The target is a bacterial DUF262 domain-containing protein, and the sequence used here may be just one domain of it. The binding site consists mostly of two loops, with a few helical residues alongside them.

Target sequence: MATLQQELIVRGEQVERVFINYQDKKYVVNRQYQRKLIWTIEEKQNFIDSIIKGFPIPIILLAEPLGRKDGTLEIIDGMQRMNAIMSFISNDFSFNGFYFDLNTFATTKDLLDRGVIDQKMPLLDRSQCLAIASYPVPLSIYEAAERDSVEEVFRRSVQAN

The binder is a nanobody (VHH), which starts as: EVQLVESGGGLVQAGGSLRLFCAASGFTFDYEYTAWLRQAPGKRREWVALIRKSGKTYYADSVKDRFTISRDNAKNTVSLQMNSLKPEDTAIYFCARRDSSGNQLWGQGTQVTVSS

Computed backbone of the complex, before any changes:
């Protein structure tokens, strides 16, 4: 019996767009996929450096379980990578002593203007902020997946490390 | 061409003081701020203090109430008064200036060593 409703979609999504979707709660955490280890600030900074330099990053694996009503995607693998990007943009940590410039794109500027997040100083070079904003995040989306298939994909992603 | 040159670094006992200077050669209209950053061996560079063109000052929590940044427009210098120095303040200190285009201009750095 074939699982005819399940599809795998792979695409690059610019960080600016990923941030918008993150703010809109389109990416959700399932506690079954939580990891024990949380990245240190240094590990997050090394990851941001890779993005600024345009290096490839590991794919972030997302799933849309069958019966989903609201268009949200579960993060199956890549939670720490997602968190590093989102928290840097939100000014939670600095890179080489500099913070992301919240005027870089409309959504961060809106959050700043409404007082939701505060701009910390000093500011990362404008060219580096633009490089981050336009970086294509590699996403793999497993759509319309039965719960058992999603759990199996998660088990395989842990083994692949 | 604008160049930044740091001076005033050296060796000092814990609890002591040093004053760093950042001299800008050449003329520039278009800058937003001048900042001091530091880098200890094996560590990433971190922000220390900043003074905007308007004169408003900002400090990292680790140096607040011990360090004072100030500007002398007549001499085209920015200085950093560092009091109550601790061994943890040992680092190369860099002066940086952000222009109106969002680009950073850097000095060469000056060594500060605080002995216990």
């Amino acid at each position: 019996m074939a699982t005819l409703q399940q599809e795998l979609i792979v695409r690059g999504e610019q960080v600016e767009r990923v941030f918008i979707n993150y703010q809109d709660k389109k990416y959700v955490v399932n506690r079954q996929y939580q990891r024990k280890l949380i990245w240190t600030i240094e590990e997050k900074q090394n990851f941001i450096d890779s993005i600024i330099k345009g290096f490839p990053i590991p794919i972030i694996l997302l799933a849309e379980p069958l019966g989903r009503k609201d268009g949200t995607l579960e993060i199956i693998d890549g939670m720490q990578r997602m968190n590093a990007i989102m928290s840097f943009i939100s000014n939670d940590f600095s890179f080489n002593g500099f913070y992301f410039d919240l005027n870089t794109f409309a959504t961060t500027k809106d959050l700043l203007d409404r007082g939701v997040i505060d701009q910390k100083m000093p500011l990362l070079d404008r060219s580096q902020c633009l490089a981050i904003a336009s970086y294509p995040v590699p996403l793999s989306i497993y759509e319309a997946a039965e719960r058992d298939s999603v759990e199996e994909v998660f088990r395989r992603s842990v083994q692949a490390n | 061409e604008v160049q930044l040159v740091e001076s005033g670094g050296g060796l000092v006992q814990a609890g002591g003081s040093l004053r760093l200077f950042c001299a800008a050669s050449g003329f520039t209209f278009d800058y937003e701020y001048t900042a001091w950053l530091r880098q200890a061996p094996g560590k990433r560079r971190e922000w220390v203090a900043l003074i905007r063109k308007s004169g408003k000052t900002y400090y990292a929590d680790s140096v607040k109430d011990r360090f004072t940044i100030s500007r002398d427009n007549a001499k085209n210098t920015v200085s950093l008064q560092m009091n109550s120095l601790k061994p943890e303040d040992t680092a190369i200190y860099f002066c940086a200036r952000r222009d109106s285009s969002g680009n950073q201009l850097w000095g060469q750095g000056t060594q500060v060593t605080v002995s216990s």

Residues are numbered sequentially along each chain, not by an antibody scheme. All structures are computed, and whether a mutation strengthens, weakens or maintains binding is likewise a prediction, not a measurement.

One target loop contributes Phe95 to Tyr99 and Asp101, and the other runs from Met121 to Asp125. The helical residues are Gln45, Asn46, Asp49 and Arg126. The nanobody's framework lies mainly against the first loop, while its three variable loops, CDR1, CDR2 and CDR3, mainly meet the second. Each variant is made from the working design, the best so far, and compared with it. At first, that is the starting sequence.

What does Asn103Arg do in the binder's CDR3? The variant ranks about the same, and the mutation is not kept. Asparagine only grazes the target's Asp125, and so does arginine. A positive side chain near an aspartate could form a salt bridge, but none appears here.

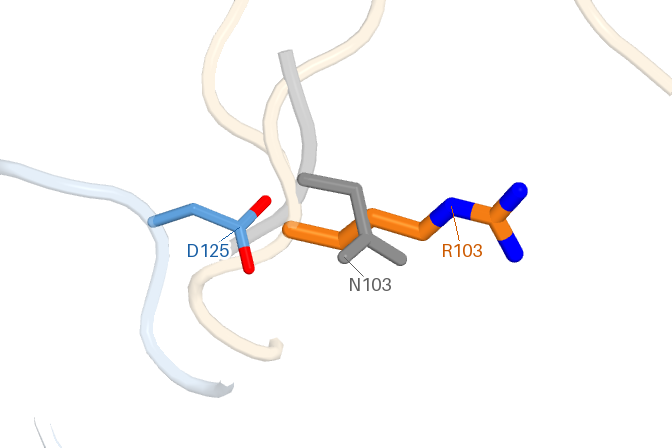
Asn103Arg beside the target's Asp125, with the old side chain in gray, the new one in orange and the target in blue. Throughout, dashed lines are the polar contacts of just the one model drawn; the text goes by what most predictions agree on, which may be fewer bonds.

How does Arg52Lys, in CDR2, compare? Computed binding is essentially unchanged, so arginine stays. Both side chains are long and positive, and both make only glancing contact with the target's Met121. The swap probably has little to disturb.

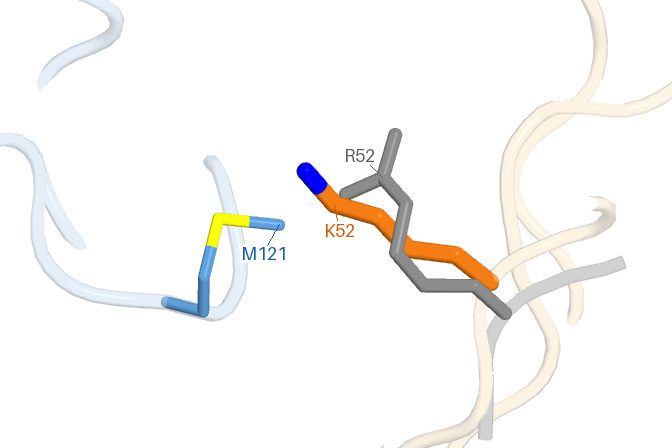
Arg52Lys with the target's Met121.

What happens with Arg98Tyr in CDR3? Predicted binding is far weaker, and the binder can no longer be placed reliably on the target. The binder's Arg98 forms a salt bridge with the target's Asp101, hydrogen-bonds to the backbone of Leu123 and Leu124, and rests against Leu123. It does this despite the like charge of the target's Arg126 nearby. Tyrosine has neither the charge nor arginine's fan of hydrogen-bond donors, which likely explains the loss.

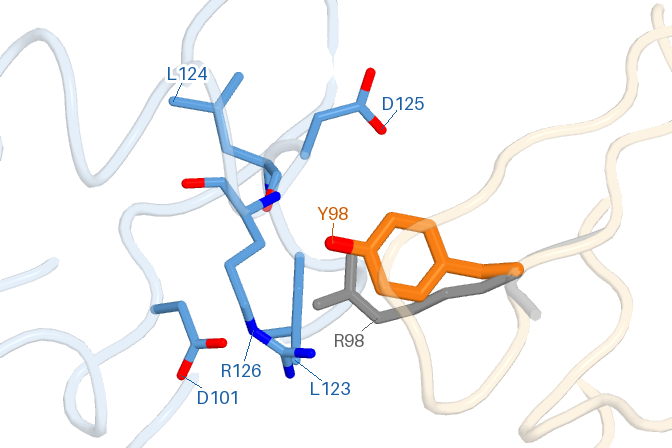
Arg98Tyr overlaid on the working design's pose, with the target's Asp101 and Leu123 to Arg126.

How does Asn103Ile fare in CDR3? It ranks lower, with no dependable model of the complex. Asparagine's faint contact with the target's Asp125 does not explain this. Since arginine is tolerated, the position may prefer a polar side chain, or isoleucine's branching next to the backbone may strain the loop.

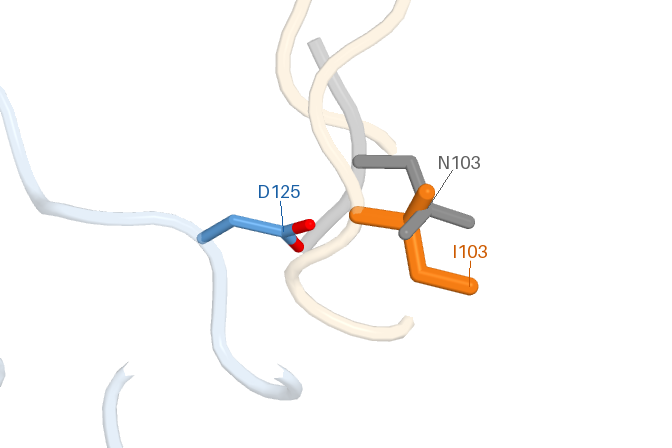
Asn103Ile with the target's Asp125.

What about Arg98Met? Computed binding drops sharply, and the binder's position becomes uncertain. Methionine is long and flexible like arginine, but it cannot pair with the target's Asp101 or donate hydrogen bonds to the backbone of Leu123 and Leu124. A similar shape does not appear to be enough.

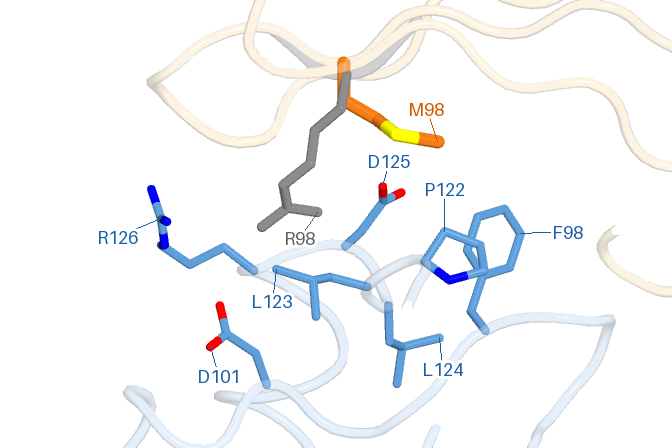
Arg98Met overlaid on the working design's pose, with the target's Phe98, Asp101 and Pro122 to Arg126.

What is the effect of Gln104Thr, further along CDR3? The variant ranks far higher and becomes the working design. Glutamine lies against the target's Phe98 and Asp125, hydrogen-bonds to the backbone of Leu123, and bonds to Asp125 through its own backbone. Threonine keeps that last bond and gives up the rest, but adds a side-chain hydrogen bond to Asp125. In the framework, the binder's Arg45 also gains a hydrogen bond to the backbone of the target's Asn96.

A short side chain holds its hydroxyl close to the backbone, so threonine may grip the aspartate with less loss of freedom than a long, mobile glutamine would pay. The fit of a contact can matter more than how many neighbours a residue touches.

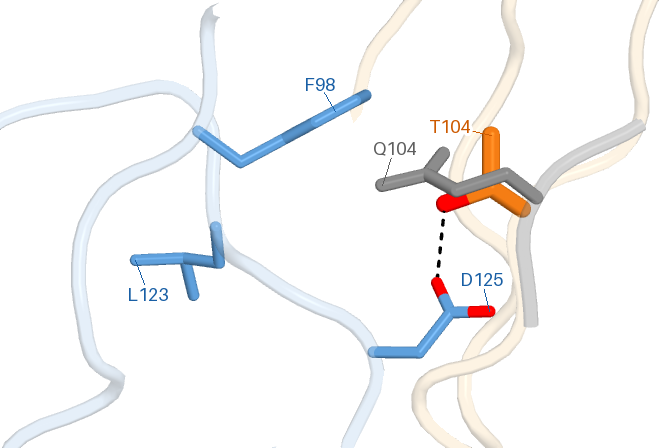
Gln104Thr with the target's Phe98, Leu123 and Asp125.

Where does Gly102Thr, also in CDR3, rank? It ranks worse than the working design, so glycine remains. The backbone-to-backbone hydrogen bond with the target's Arg126 survives, and threonine adds packing against that residue. However, the neighbouring binder residue Ser101 loses its own backbone hydrogen bond to Arg126. Glycine allows backbone shapes that other residues resist, and the loop may need that freedom to hold both bonds.

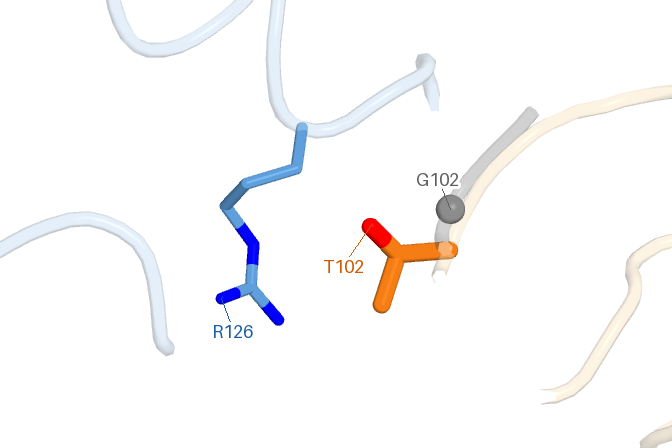
Gly102Thr with the target's Arg126.

What does Leu50Val do in CDR2? Computed binding goes up, and this mutation joins Gln104Thr in the working design. Valine sits against the target's Met121 and Pro122, just as leucine does. The gains come nearby, where the binder's Trp47 now meets the target's Tyr99 and the binder's Tyr58 meets Met121. A slightly smaller hydrophobic side chain may let these surfaces settle closer together.

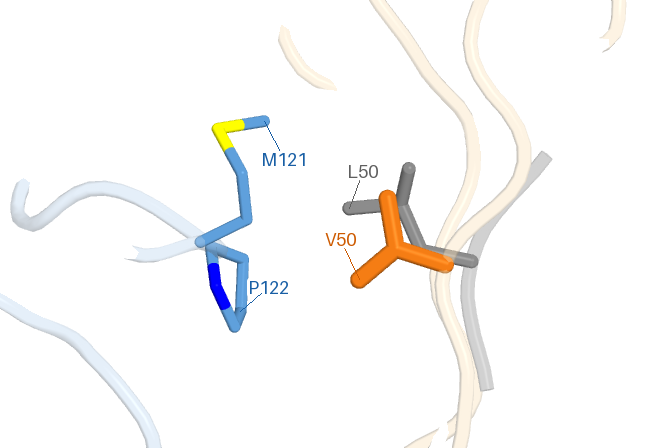
Leu50Val with the target's Met121 and Pro122.

How does Val50Asn compare at the same position? Predicted binding is much weaker, and valine is retained. Asparagine only brushes the target's Met121 and loses Pro122. The effect spreads to the framework: the binder's Trp47 leaves the target's Tyr99, and the binder's Arg45 loses both its packing and its hydrogen bond with the target's Asn96. A polar amide is probably a poor partner for methionine and proline, which offer it little to hydrogen-bond with.

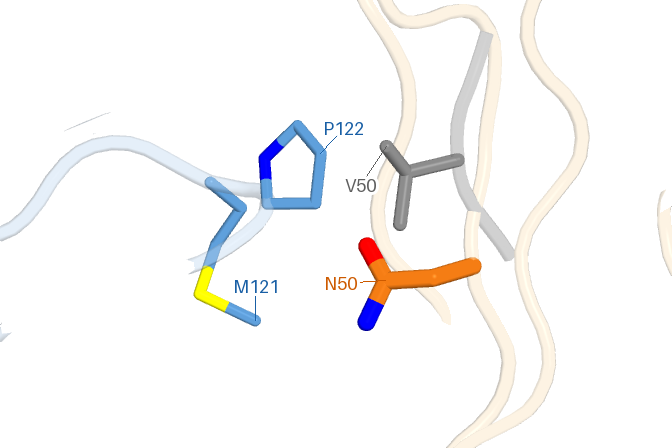
Val50Asn with the target's Met121 and Pro122.

What follows from Arg98Ile in CDR3? The variant ranks far lower, and no reliable binding pose emerges. Isoleucine might suit the target's Leu123 as a hydrophobic neighbour, but it is short and uncharged. It offers nothing to replace arginine's bonds to the target's Asp101 and loop backbone.

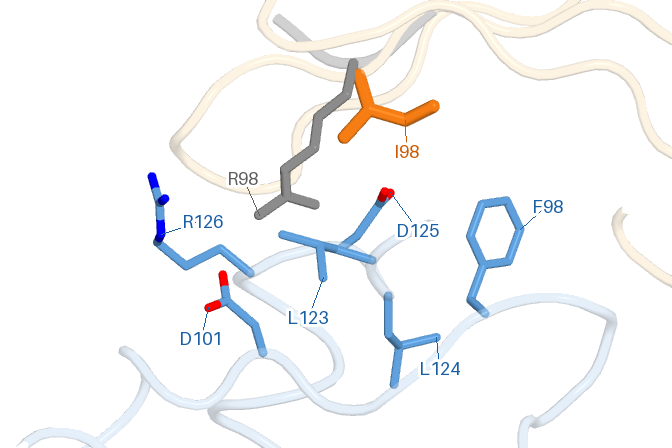
Arg98Ile overlaid on the working design's pose, with the target's Phe98, Asp101 and Leu123 to Arg126.

How does the binder respond to Gly102Trp? Computed binding falls steeply, leaving the arrangement of the complex in doubt. Glycine meets the target's Arg126 backbone to backbone, which requires a close approach. Tryptophan's bulky rings could obstruct that approach or reshape the loop. Together with the milder loss for threonine, this suggests there is little room for a side chain.

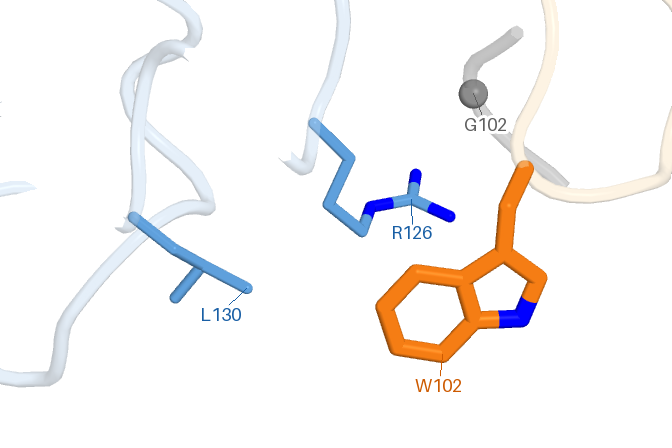
Gly102Trp overlaid on the working design's pose, with the target's Arg126 and Leu130.

What does Arg98Lys bring? It ranks worse, though by less than the uncharged replacements tried here. Lysine keeps the hydrogen bond to the backbone of the target's Leu123, but its salt bridge goes to Asp125 instead of Asp101. The bond to Leu124 and the packing on Leu123 are gone. Positive charge seems to do part of the job, while arginine's broad, flat guanidinium group can engage more partners at once than lysine's amine.

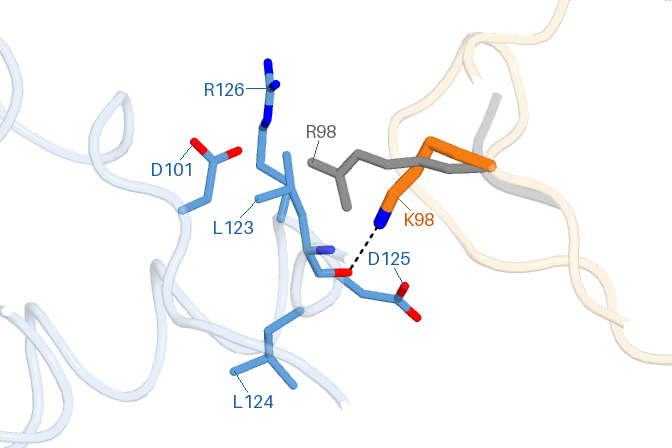
Arg98Lys with the target's Asp101 and Leu123 to Arg126.

What is the result of Tyr33Thr in CDR1? Predicted binding weakens greatly, and the modelled placement is no longer trustworthy. Tyrosine lies against the target's Met121 and Pro122 and hydrogen-bonds to the backbone of Leu123. Threonine also has a hydroxyl, but without the ring it probably can neither cover that surface nor reach the same backbone.

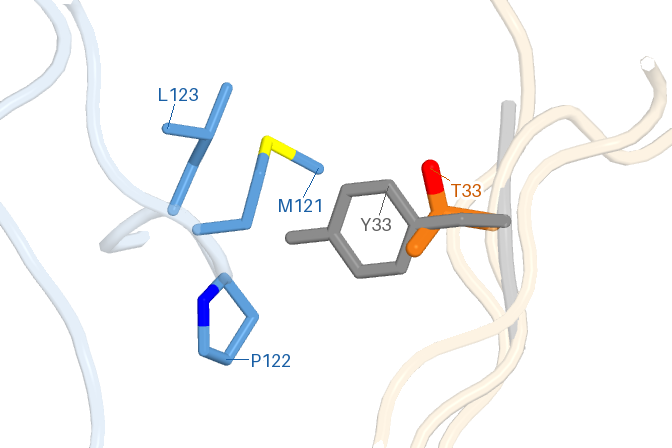
Tyr33Thr overlaid on the working design's pose, with the target's Met121, Pro122 and Leu123.

How does Arg52Lys fare now that Thr104 and Val50 are in place? The ranking again holds about level, and the working design is unchanged. The binder's Arg52 now rests more fully against the target's Met121, and lysine does the same. The contact likely relies on the hydrocarbon stretch that both side chains share.

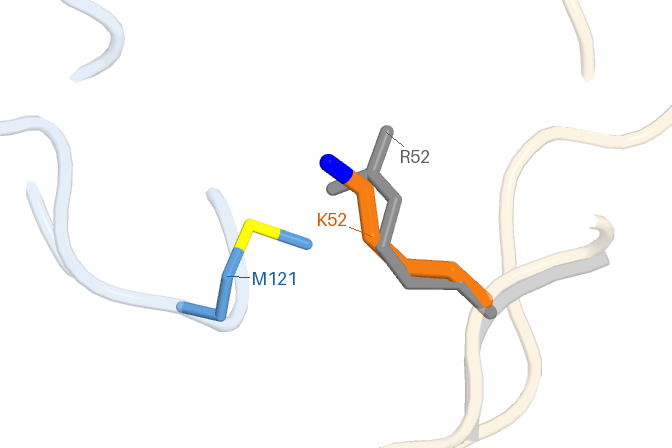
Arg52Lys with the target's Met121.

What happens with Val50Tyr in CDR2? This variant ranks far worse and yields no convincing pose. Valine fits against the target's Met121 and Pro122, where even leucine does less well. A tyrosine ring is probably too large for the space. With the asparagine result, this points to a need for both small size and hydrophobic character.

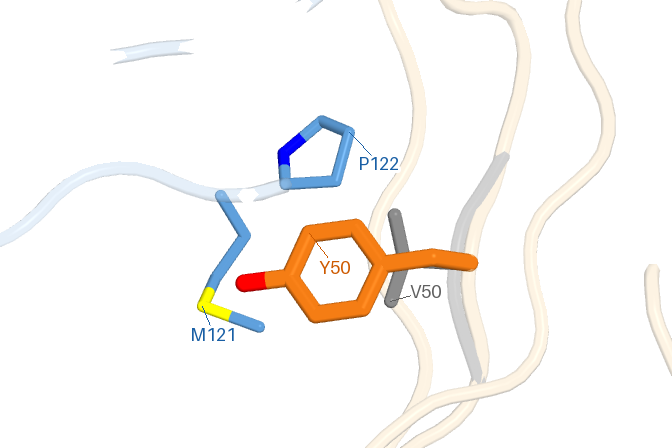
Val50Tyr overlaid on the working design's pose, with the target's Met121 and Pro122.

What about Arg98Phe? Computed binding goes down by a wide margin, and the binder's placement is unresolved. Phenylalanine is flat like arginine's tip, but it cannot form the salt bridge to the target's Asp101 or the hydrogen bonds to Leu123 and Leu124. As with tyrosine, a ring seems to be no substitute for those polar interactions.

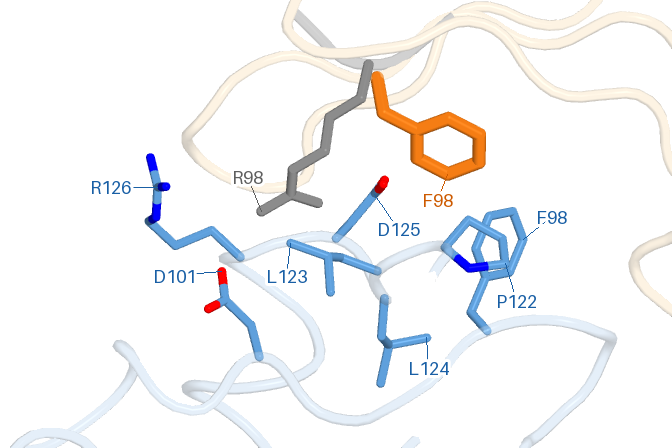
Arg98Phe overlaid on the working design's pose, with the target's Phe98, Asp101 and Pro122 to Arg126.

What does Tyr58Asp do in CDR2? Predicted binding stays much the same, and the mutation is not carried forward. Tyrosine leans on the target's Met121, whereas aspartate makes no lasting contact with the target. Meanwhile, the binder's Ala35 comes into contact with the target's Pro122. Either the tyrosine contributes little or the new packing makes up for it.

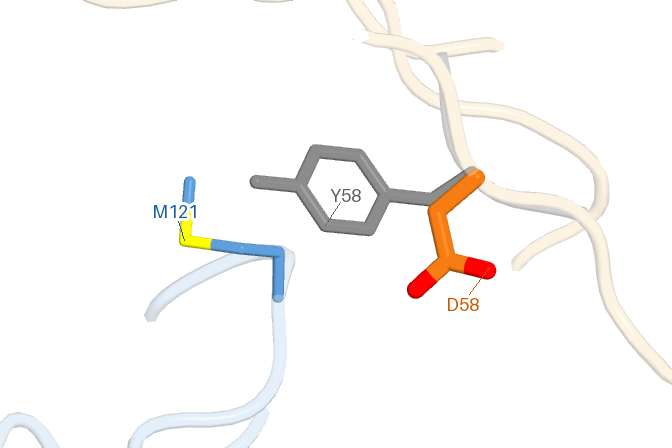
Tyr58Asp with the target's Met121.

How does Glu32Lys, in CDR1, rank? It ranks far lower, with no settled pose on the target. Glutamate only skims the target's Leu123, so its contacts do not account for the drop. Reversing the charge might upset the loop or the balance of charges around the binder's Arg98, but that is conjecture.

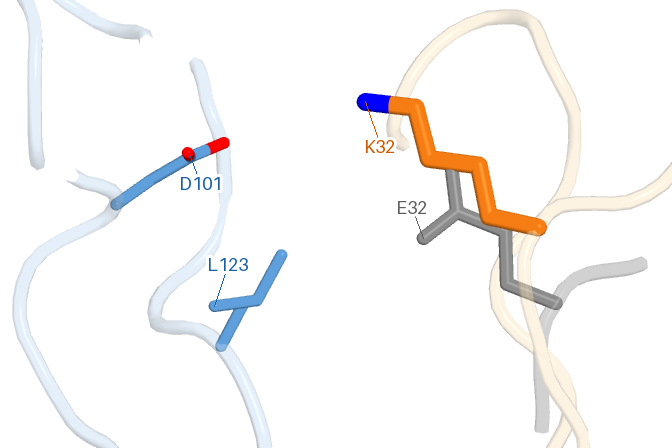
Glu32Lys with the target's Asp101 and Leu123.

The best design overall carries Gln104Thr and Leu50Val. It ranks far higher than the starting nanobody, and its interface is predicted with confidence.

Final sequence: EVQLVESGGGLVQAGGSLRLFCAASGFTFDYEYTAWLRQAPGKRREWVAVIRKSGKTYYADSVKDRFTISRDNAKNTVSLQMNSLKPEDTAIYFCARRDSSGNTLWGQGTQVTVSS

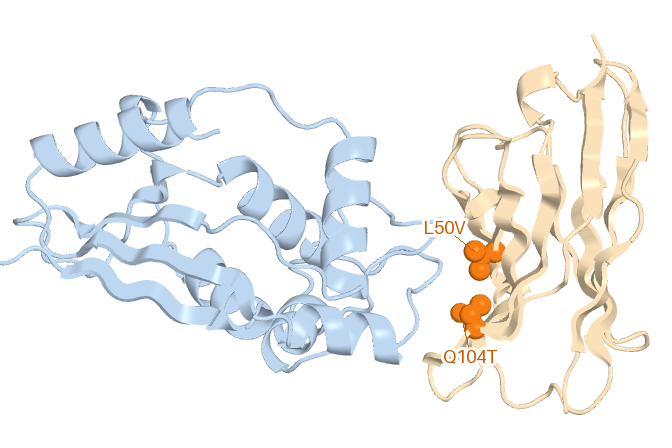
The final complex, with the target in pale blue, the binder in pale orange and the side chains that differ from the start as orange spheres.

For this target, the predictions favor a binder that follows the stretch from Met121 to Arg126 closely. In CDR3, they favor arginine at position 98 to link the target's Asp101 with the backbone of Leu123 and Leu124. They favor glycine at 102, next to the target's Arg126, and the short, hydrogen-bonding threonine at 104, facing Asp125. Over the target's Met121 and Pro122, they favor tyrosine at binder position 33 and a small hydrophobic valine at 50.

The framework supplies the rest of the modelled interface, although no variant tests it. The binder's Leu37, Trp47 and Trp106 cover the target's Gly97 to Tyr99. The binder's Arg44 and Arg45 provide hydrogen bonds to the target's Asn46, Asn96 and Gly97.

The computed results argue against replacing the binder's Arg98, especially with an uncharged residue, and against adding bulk at 102. They also disfavor a polar or large residue at 50, a short one at 33, lysine at 32 and isoleucine at 103. There appears to be more latitude elsewhere, since lysine at 52, aspartate at 58 and arginine at 103 each leave predicted binding about where it is.